The binder covers a patch of β-strands and adjoining loops where hydrophobic side chains and exposed backbone are flanked by positive charges. This surface belongs to a catechol 2,3-dioxygenase-like lactoylglutathione lyase family enzyme from Bacillota.

Target sequence: MRYKNTVLIVQDLDRSKAFYRHILDLKVLLDFHGRVTLSSGIVLESYEIWKDLIHKDDNDIVLLNHASELYFEIDDIDAFMIKLNEHNVPLIHPLKEHTWGQRTVRFYDPDGHVIEVGETLKKVVKRYLSQGLSYEEAANKIGIPVDYIKHIHF

Starting minibinder, 80 residues: SRRERLKKIIKRFLKMLIKRTKGKIGQAESMLKSLETEDLDEEELAEMMQLIIDIFPDELSPEEIAEIKKAIEEVKKSRQ

Structure prediction before any mutation:
């Protein structure tokens, strides 16, 4: 068995293609008969095609369900927050820092699918080192073995 | 008649093959359009190459598949 794609059900393919392009820099690889394959293994599928495919109706298909998320990482989350604000993207919560040092934000796509974007490990480590922590102190604070970060190149 | 029955069978399969072939053409044309209109980086191009193998396994020779897989692997190694 091999994982291939996550399929997101959307009501407006053009709206969703624009959102994923502009917010997450996902490119269209294939757009054919109500199914759009984006980069990073994400597929957008038409709501009406989905109903026929799985033999369900409007009462059985729940968008905006808060039951799953897509997770992405970025180096410059502060620049990303500016982009979210410029595009009026509705947030689930503001940018927040976890106890292990990673900052993350959660927001909605146009159909209510939940997306989380968090800082890369490299950025968390770089911030701790800039605060005067050693590699060992940073690793302890993050909660990982120091060997995982001592080869990170800045 | 047997002749008419055989003719109906042939017609049915040819219509099915035409529909399947037009579908494959449309998918290839969409990917080609994306290649020309999207500014794809090396990793995204490798994803498209994998998509070609997944969609067109019967239309590609083993040699063509191996060439594509080699190109994908070269991109993966250059990212390490």
């Amino acid at each position: 068995m091999r994982y291939k794609n996550t399929v997101l059900i959307v009501q407006d393919l053009d709206r969703s293609k624009a959102f994923y392009r502009h917010i997450l820099d996902l490119k269209v690889l294939l757009d054919f008969h109500g199914r759009v394959t984006l980069s990073s293994g994400i597929v957008l599928e038409s709501y009406e095609i989905w109903k026929d495919l799985i033999h369900k109706d409007d009462n059985d298909i729940v968008l905006l369900n808060h039951a799953s998320e897509l997770y992405f990482e970025i180096d410059d989350i502060d620049a990303f927050m500016i982009k979210l604000n410029e595009h009026n993207v509705p947030l689930i919560h503001p940018l927040k820092e976890h106890t292990w040092g990673q900052r993350t934000v959660r927001f909605y796509d146009p159909d209510g699918h939940v997306i989380e974007v968090g800082e890369t490990l490299k950025k968390v480590v770089k911030r701790y080192l800039s605060q005067g922590l050693s590699y060992e102190e940073a690793a302890n604070k993050i909660g990982i073995p120091v060997d995982y970060i001592k080869h990170i190149h800045f | 008649s047997r002749r008419e029955r055989l003719k109906k069978i042939i017609k049915r399969f040819l219509k099915m093959l035409i529909k399947r072939t037009k579908g494959k053409i449309g998918q290839a044309e969409s990917m080609l359009k994306s290649l020309e209109t999207e500014d794809l980086d090396e990793e995204e191009l490798a994803e498209m190459m994998q998509l070609i193998i997944d969609i067109f396994p019967d239309e590609l020779s083993p040699e063509e598949i191996a060439e594509i897989k080699k190109a994908i692997e070269e991109v993966k190694k250059s990212r390490q």

All structures and outcomes here are computed predictions, untested by experiment.

At the start, binder helix 2 lies along target V28 to F32, while helix 3 reaches across target L29 and T37 to S39 and S40. Salt bridges form with target K4, R21 and K27. Each mutant is made from the best design so far, the incumbent, and compared with it.

S34N with E44D ranks lower than the starting design. In helix 2, the asparagine moves a hydrogen bond from the backbone of target V28 to that of L29. In helix 3, the shorter acid keeps its salt bridge to target K27 but leaves S39, and binder loop residue L40 loses target L29. The lost packing may explain the drop.

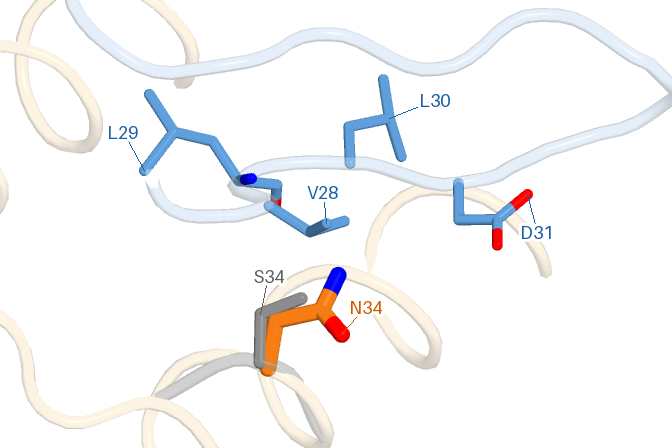
S34N beside target V28 to D31, with the old side chain gray, the new one orange and target residues blue. Throughout, dashed lines are the polar contacts of just the one model drawn; the text counts only contacts that most of the models share.

Pairing Q27M with S34N leaves the rank about level, so the incumbent stays. Methionine in helix 2 rests against target L30 and F32, as glutamine does. N34 again bonds to the target L29 backbone, and binder E38 gains a hydrogen bond to the target V28 backbone, without evident net benefit.

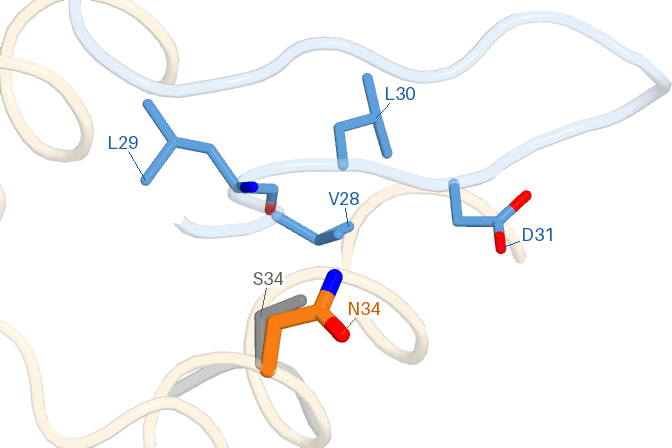
S34N with target V28, L29, L30 and D31.

The mutant carrying M31E and D39H ranks lower. Glutamate in helix 2 still touches target L30, and the loop histidine keeps the backbone hydrogen bond to target K27. These unchanged contacts do not explain the result, though a charge beside leucine may be costly.

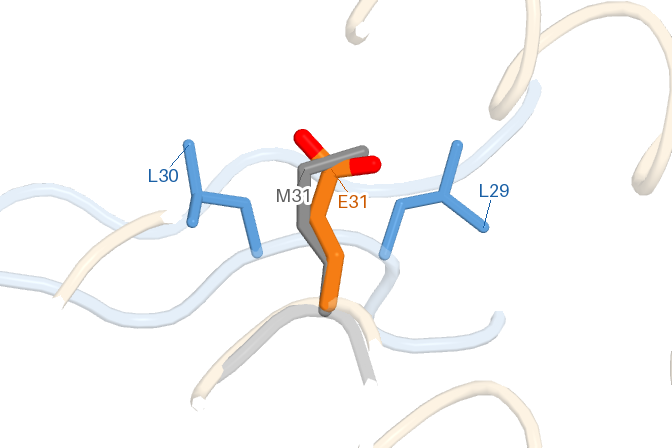
M31E next to target L29 and L30.

E44V plus E47Q ranks lower. Valine touches target K27 and S39 but cannot form the salt bridge to the lysine. Glutamine, a turn along helix 3, keeps the hydrogen bond to the target S40 backbone but leaves S39, and binder L40 loses target L29. Lost charge and lost packing could both contribute.

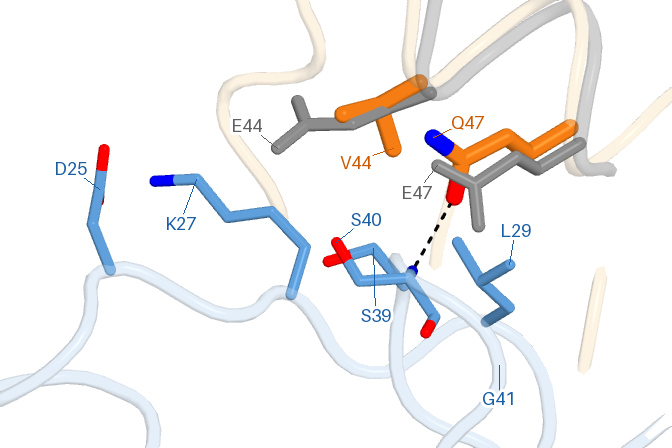
E44V and E47Q near target K27, S39 and S40.

With E38R and D54E, the design ranks far lower, and no reliable pose emerges. In the incumbent, E38 in helix 2 pairs with target R21, and D54 in helix 3 with target K4. Arginine facing arginine is a plausible source of repulsion, but the longer acid may also matter.

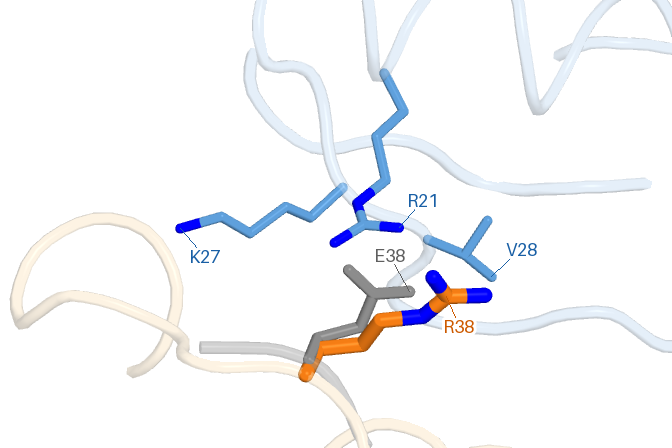
E38R with target R21, K27 and V28.

S30N together with S34N ranks higher and becomes the incumbent. N30 in helix 2 keeps serine's hydrogen bond to the target D31 backbone and adds packing against target L30 and D31. N34 touches target V28 and L29 and bonds to the latter's backbone, while binder E38 bonds to the former's. Asparagine's longer polar side chain seems to suit this exposed strand. Since S34N brings no gain in its earlier pairings, S30N probably contributes, alone or in concert with it.

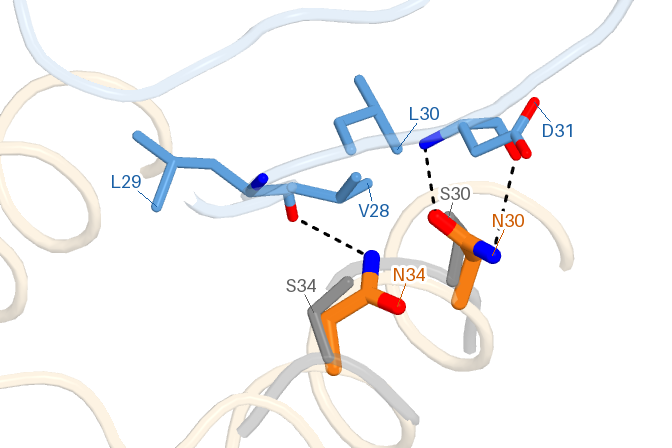
S30N and S34N along target V28 to D31.

Combining N34M and L51Y sends the rank far lower. Methionine retains contact with target V28 and L29 but gives up the backbone hydrogen bond. Tyrosine in helix 3 keeps leucine's contacts with target L29 and T37 and bonds to target N5, while binder Q27 loses target L30. The new bond apparently cannot offset the losses or the added bulk.

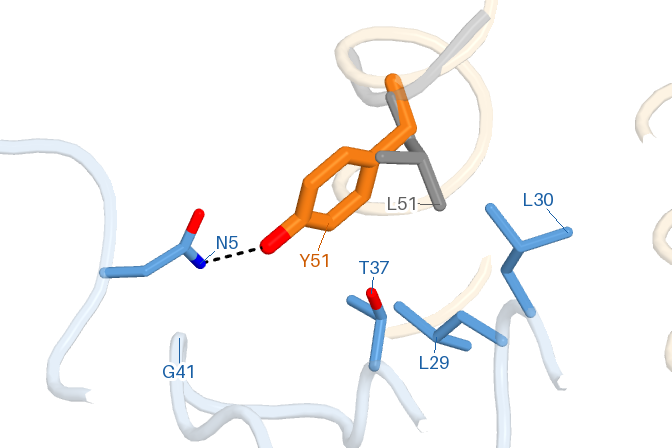
L51Y among target N5, L29 and T37.

N30G with E47W ranks far lower, leaving the binder's placement uncertain. Glycine removes the side chain that bonds to target D31 and tends to loosen helices. Tryptophan puts a large ring where glutamate meets target S39 and S40. Either could be responsible.

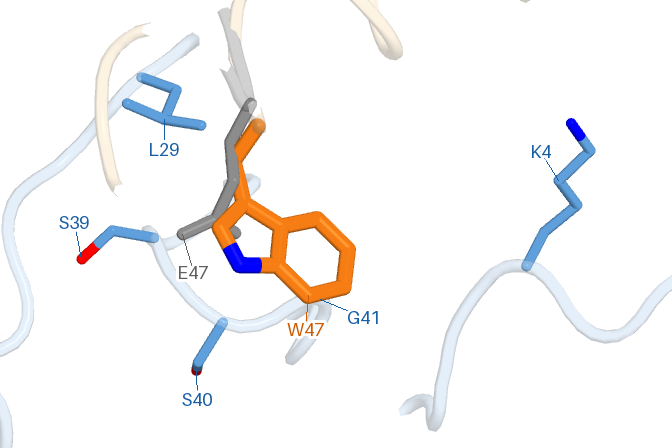
E47W by target S39, S40 and G41.

The E47D and L51F mutant ranks lower. Aspartate still bonds to the target S40 backbone but no longer touches S39. Phenylalanine keeps target T37 and trades L29 for L30. The acid may be too short, or the ring a poorer fit than leucine.

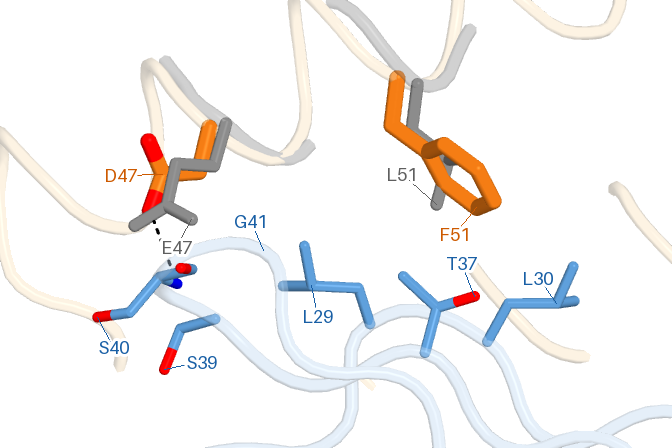
E47D and L51F with target L29, L30, T37, S39 and S40.

M31W and T37Q, both in binder helix 2, rank far lower together and give no dependable pose. In the incumbent, M31 leans on target L30, whereas binder T37 has no lasting contact. Crowding by tryptophan is thus the likelier cause, though it is not isolated.

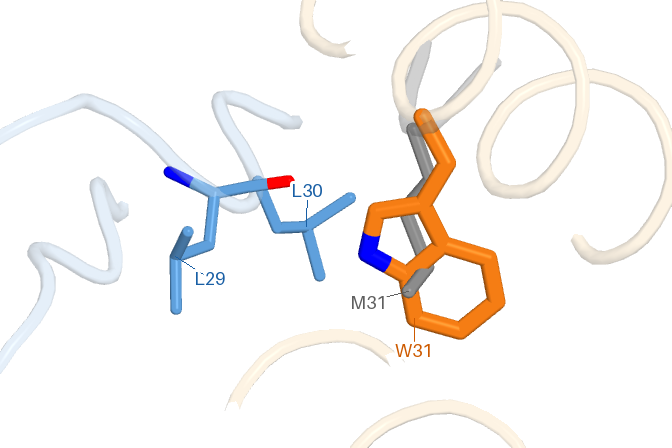
M31W beside target L29 and L30.

K11E with Q27M ranks far higher, and both join S30N and S34N in the incumbent. Position 11 in helix 1 makes no persistent target contact before or after, and M27 covers the same target L30 and F32 as glutamine, so the contacts leave the gain unexplained. Methionine may suit that hydrophobic pair better, and E11 may alter the binder's charge balance or stability. Q27M gives no gain in its earlier pairing, and neither mutation is tested alone, so the credit stays with the pair.

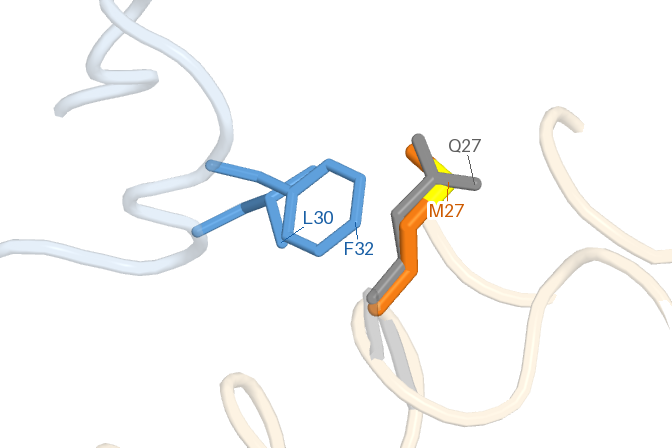
Q27M against target L30 and F32.

Introducing M31E and I55R moves the design far lower in rank. The binder shifts, and E31 exchanges packing on target L30 for a hydrogen bond to target H33. Position 55 in helix 3 goes from grazing target L30 to grazing F32. Despite new contacts elsewhere, including a salt bridge from binder D39 to target R21, binder M27 and N30 both leave target L30, and N30 loses its backbone bond. Charge around this leucine again appears unwelcome.

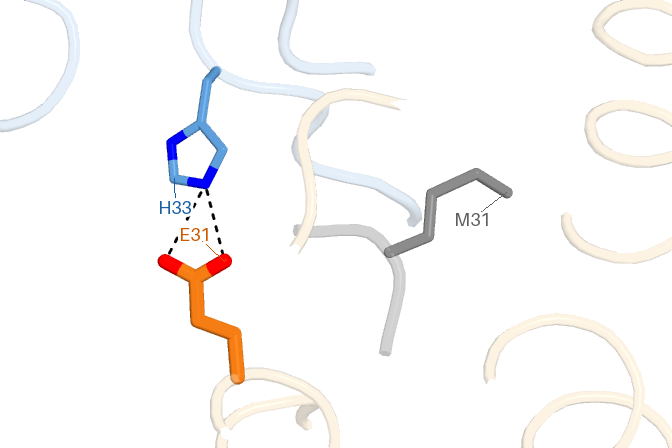
M31E and target H33, with the old binder laid onto the new pose.

N34V plus E44L ranks far lower. Valine keeps only the packing against target L29, and binder E38 loses its hold on target V28. Leucine touches target K27 but forfeits the salt bridge and the S39 contact. Both mutations remove polar interactions, which probably accounts for the fall.

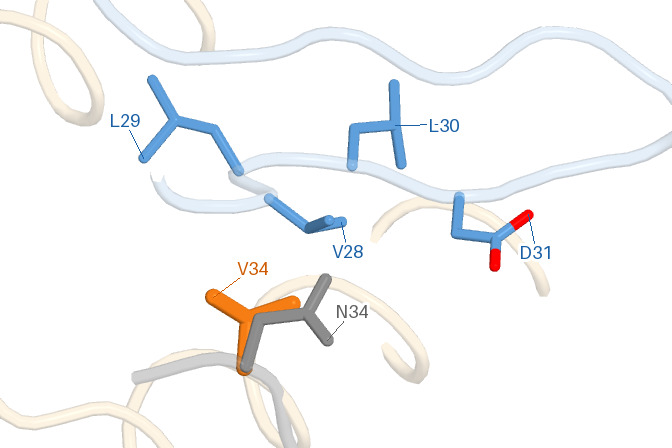
N34V facing target V28 to D31.

A mutant with M27L and E47D ranks lower. Leucine preserves the contacts with target L30 and F32, while aspartate again holds target S40 and misses S39. Binder E38 also loses its bond to target V28, and binder E44 sits near the like charge of target D25. The repeated loss of S39 suggests that reach matters at binder position 47.

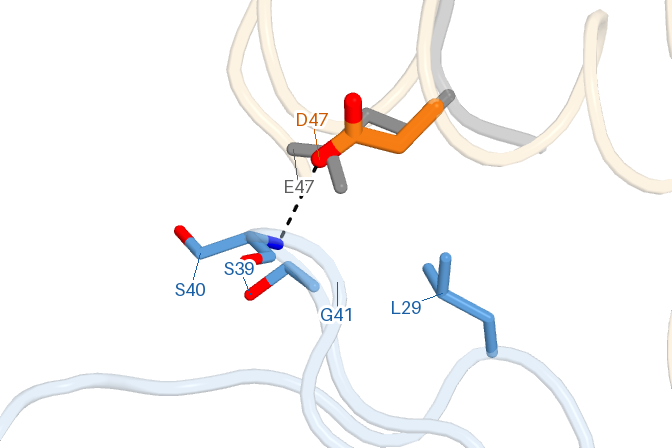
E47D near target S39, S40 and G41.

E47Y combined with M48V ranks lower. Tyrosine leaves target S39 and S40 to bond with target N5 and lie against L29, T37 and G41. Valine in helix 3 keeps methionine's contact with target L29, while binder E38 slips from target V28 toward K27. The ring's new contacts seem not to repay the lost backbone bonds.

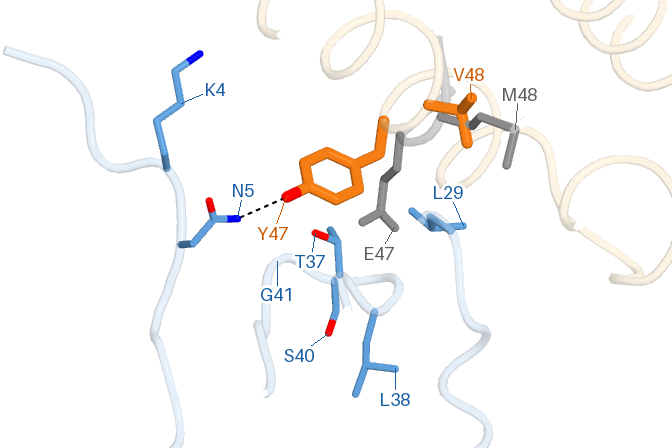
E47Y and M48V among target N5, L29, T37 and G41.

With E44W and L51F, both in helix 3, the mutant ranks far lower, and the binder cannot be placed with confidence. In the incumbent, E44 lies against target K27 and S39 and forms a salt bridge with the lysine, while L51 only brushes target L29, L30 and T37. Tryptophan removes that charge pairing, and both rings add bulk. Each position also changes in earlier mutants that rank lower, so either mutation may contribute.

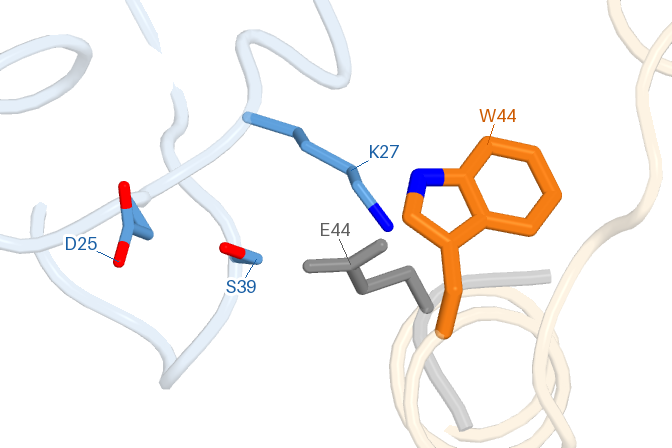
E44W beside target D25, K27 and S39.

The best design overall carries K11E, Q27M, S30N and S34N. It ranks far higher than the start, and its interface is predicted with confidence.

Final sequence: SRRERLKKIIERFLKMLIKRTKGKIGMAENMLKNLETEDLDEEELAEMMQLIIDIFPDELSPEEIAEIKKAIEEVKKSRQ

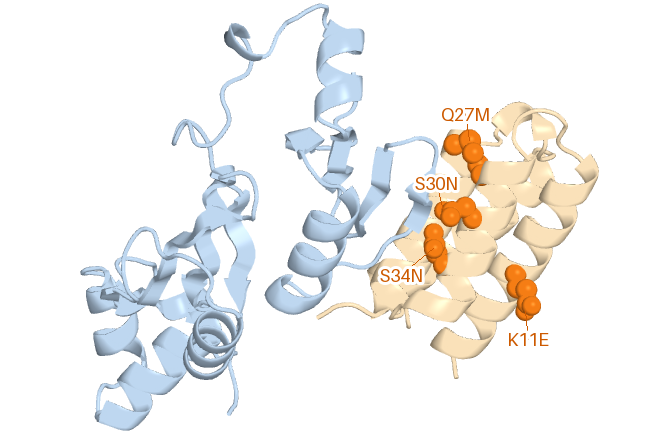
The final complex, with the target pale blue, the binder pale orange and side chains that differ from the start as orange spheres.

The predictions favor a binder that hydrogen-bonds to this target's exposed backbone while covering the hydrophobic side chains beside it. Asparagines at binder positions 30 and 34 meet the backbone of target D31 and L29, and glutamates at 38 and 47 meet that of target V28 and S40. Flexible nonpolar side chains supply the cover: binder M27 on target L30 and F32, binder M31 on target L30, and binder L40 and M48 on target L29. Around them, binder acids E38, E44 and D54 pair with target R21, K27 and K4, respectively.

Because the mutations come in pairs, preferences at single positions remain inferences. Within that limit, the predictions favor keeping the glutamates at binder positions 44 and 47 at full length, and avoiding charge beside target L30, a positive residue at binder position 38, nonpolar replacements at 34 or 44, glycine at 30, and aromatic rings at 31, 44, 47 or 51.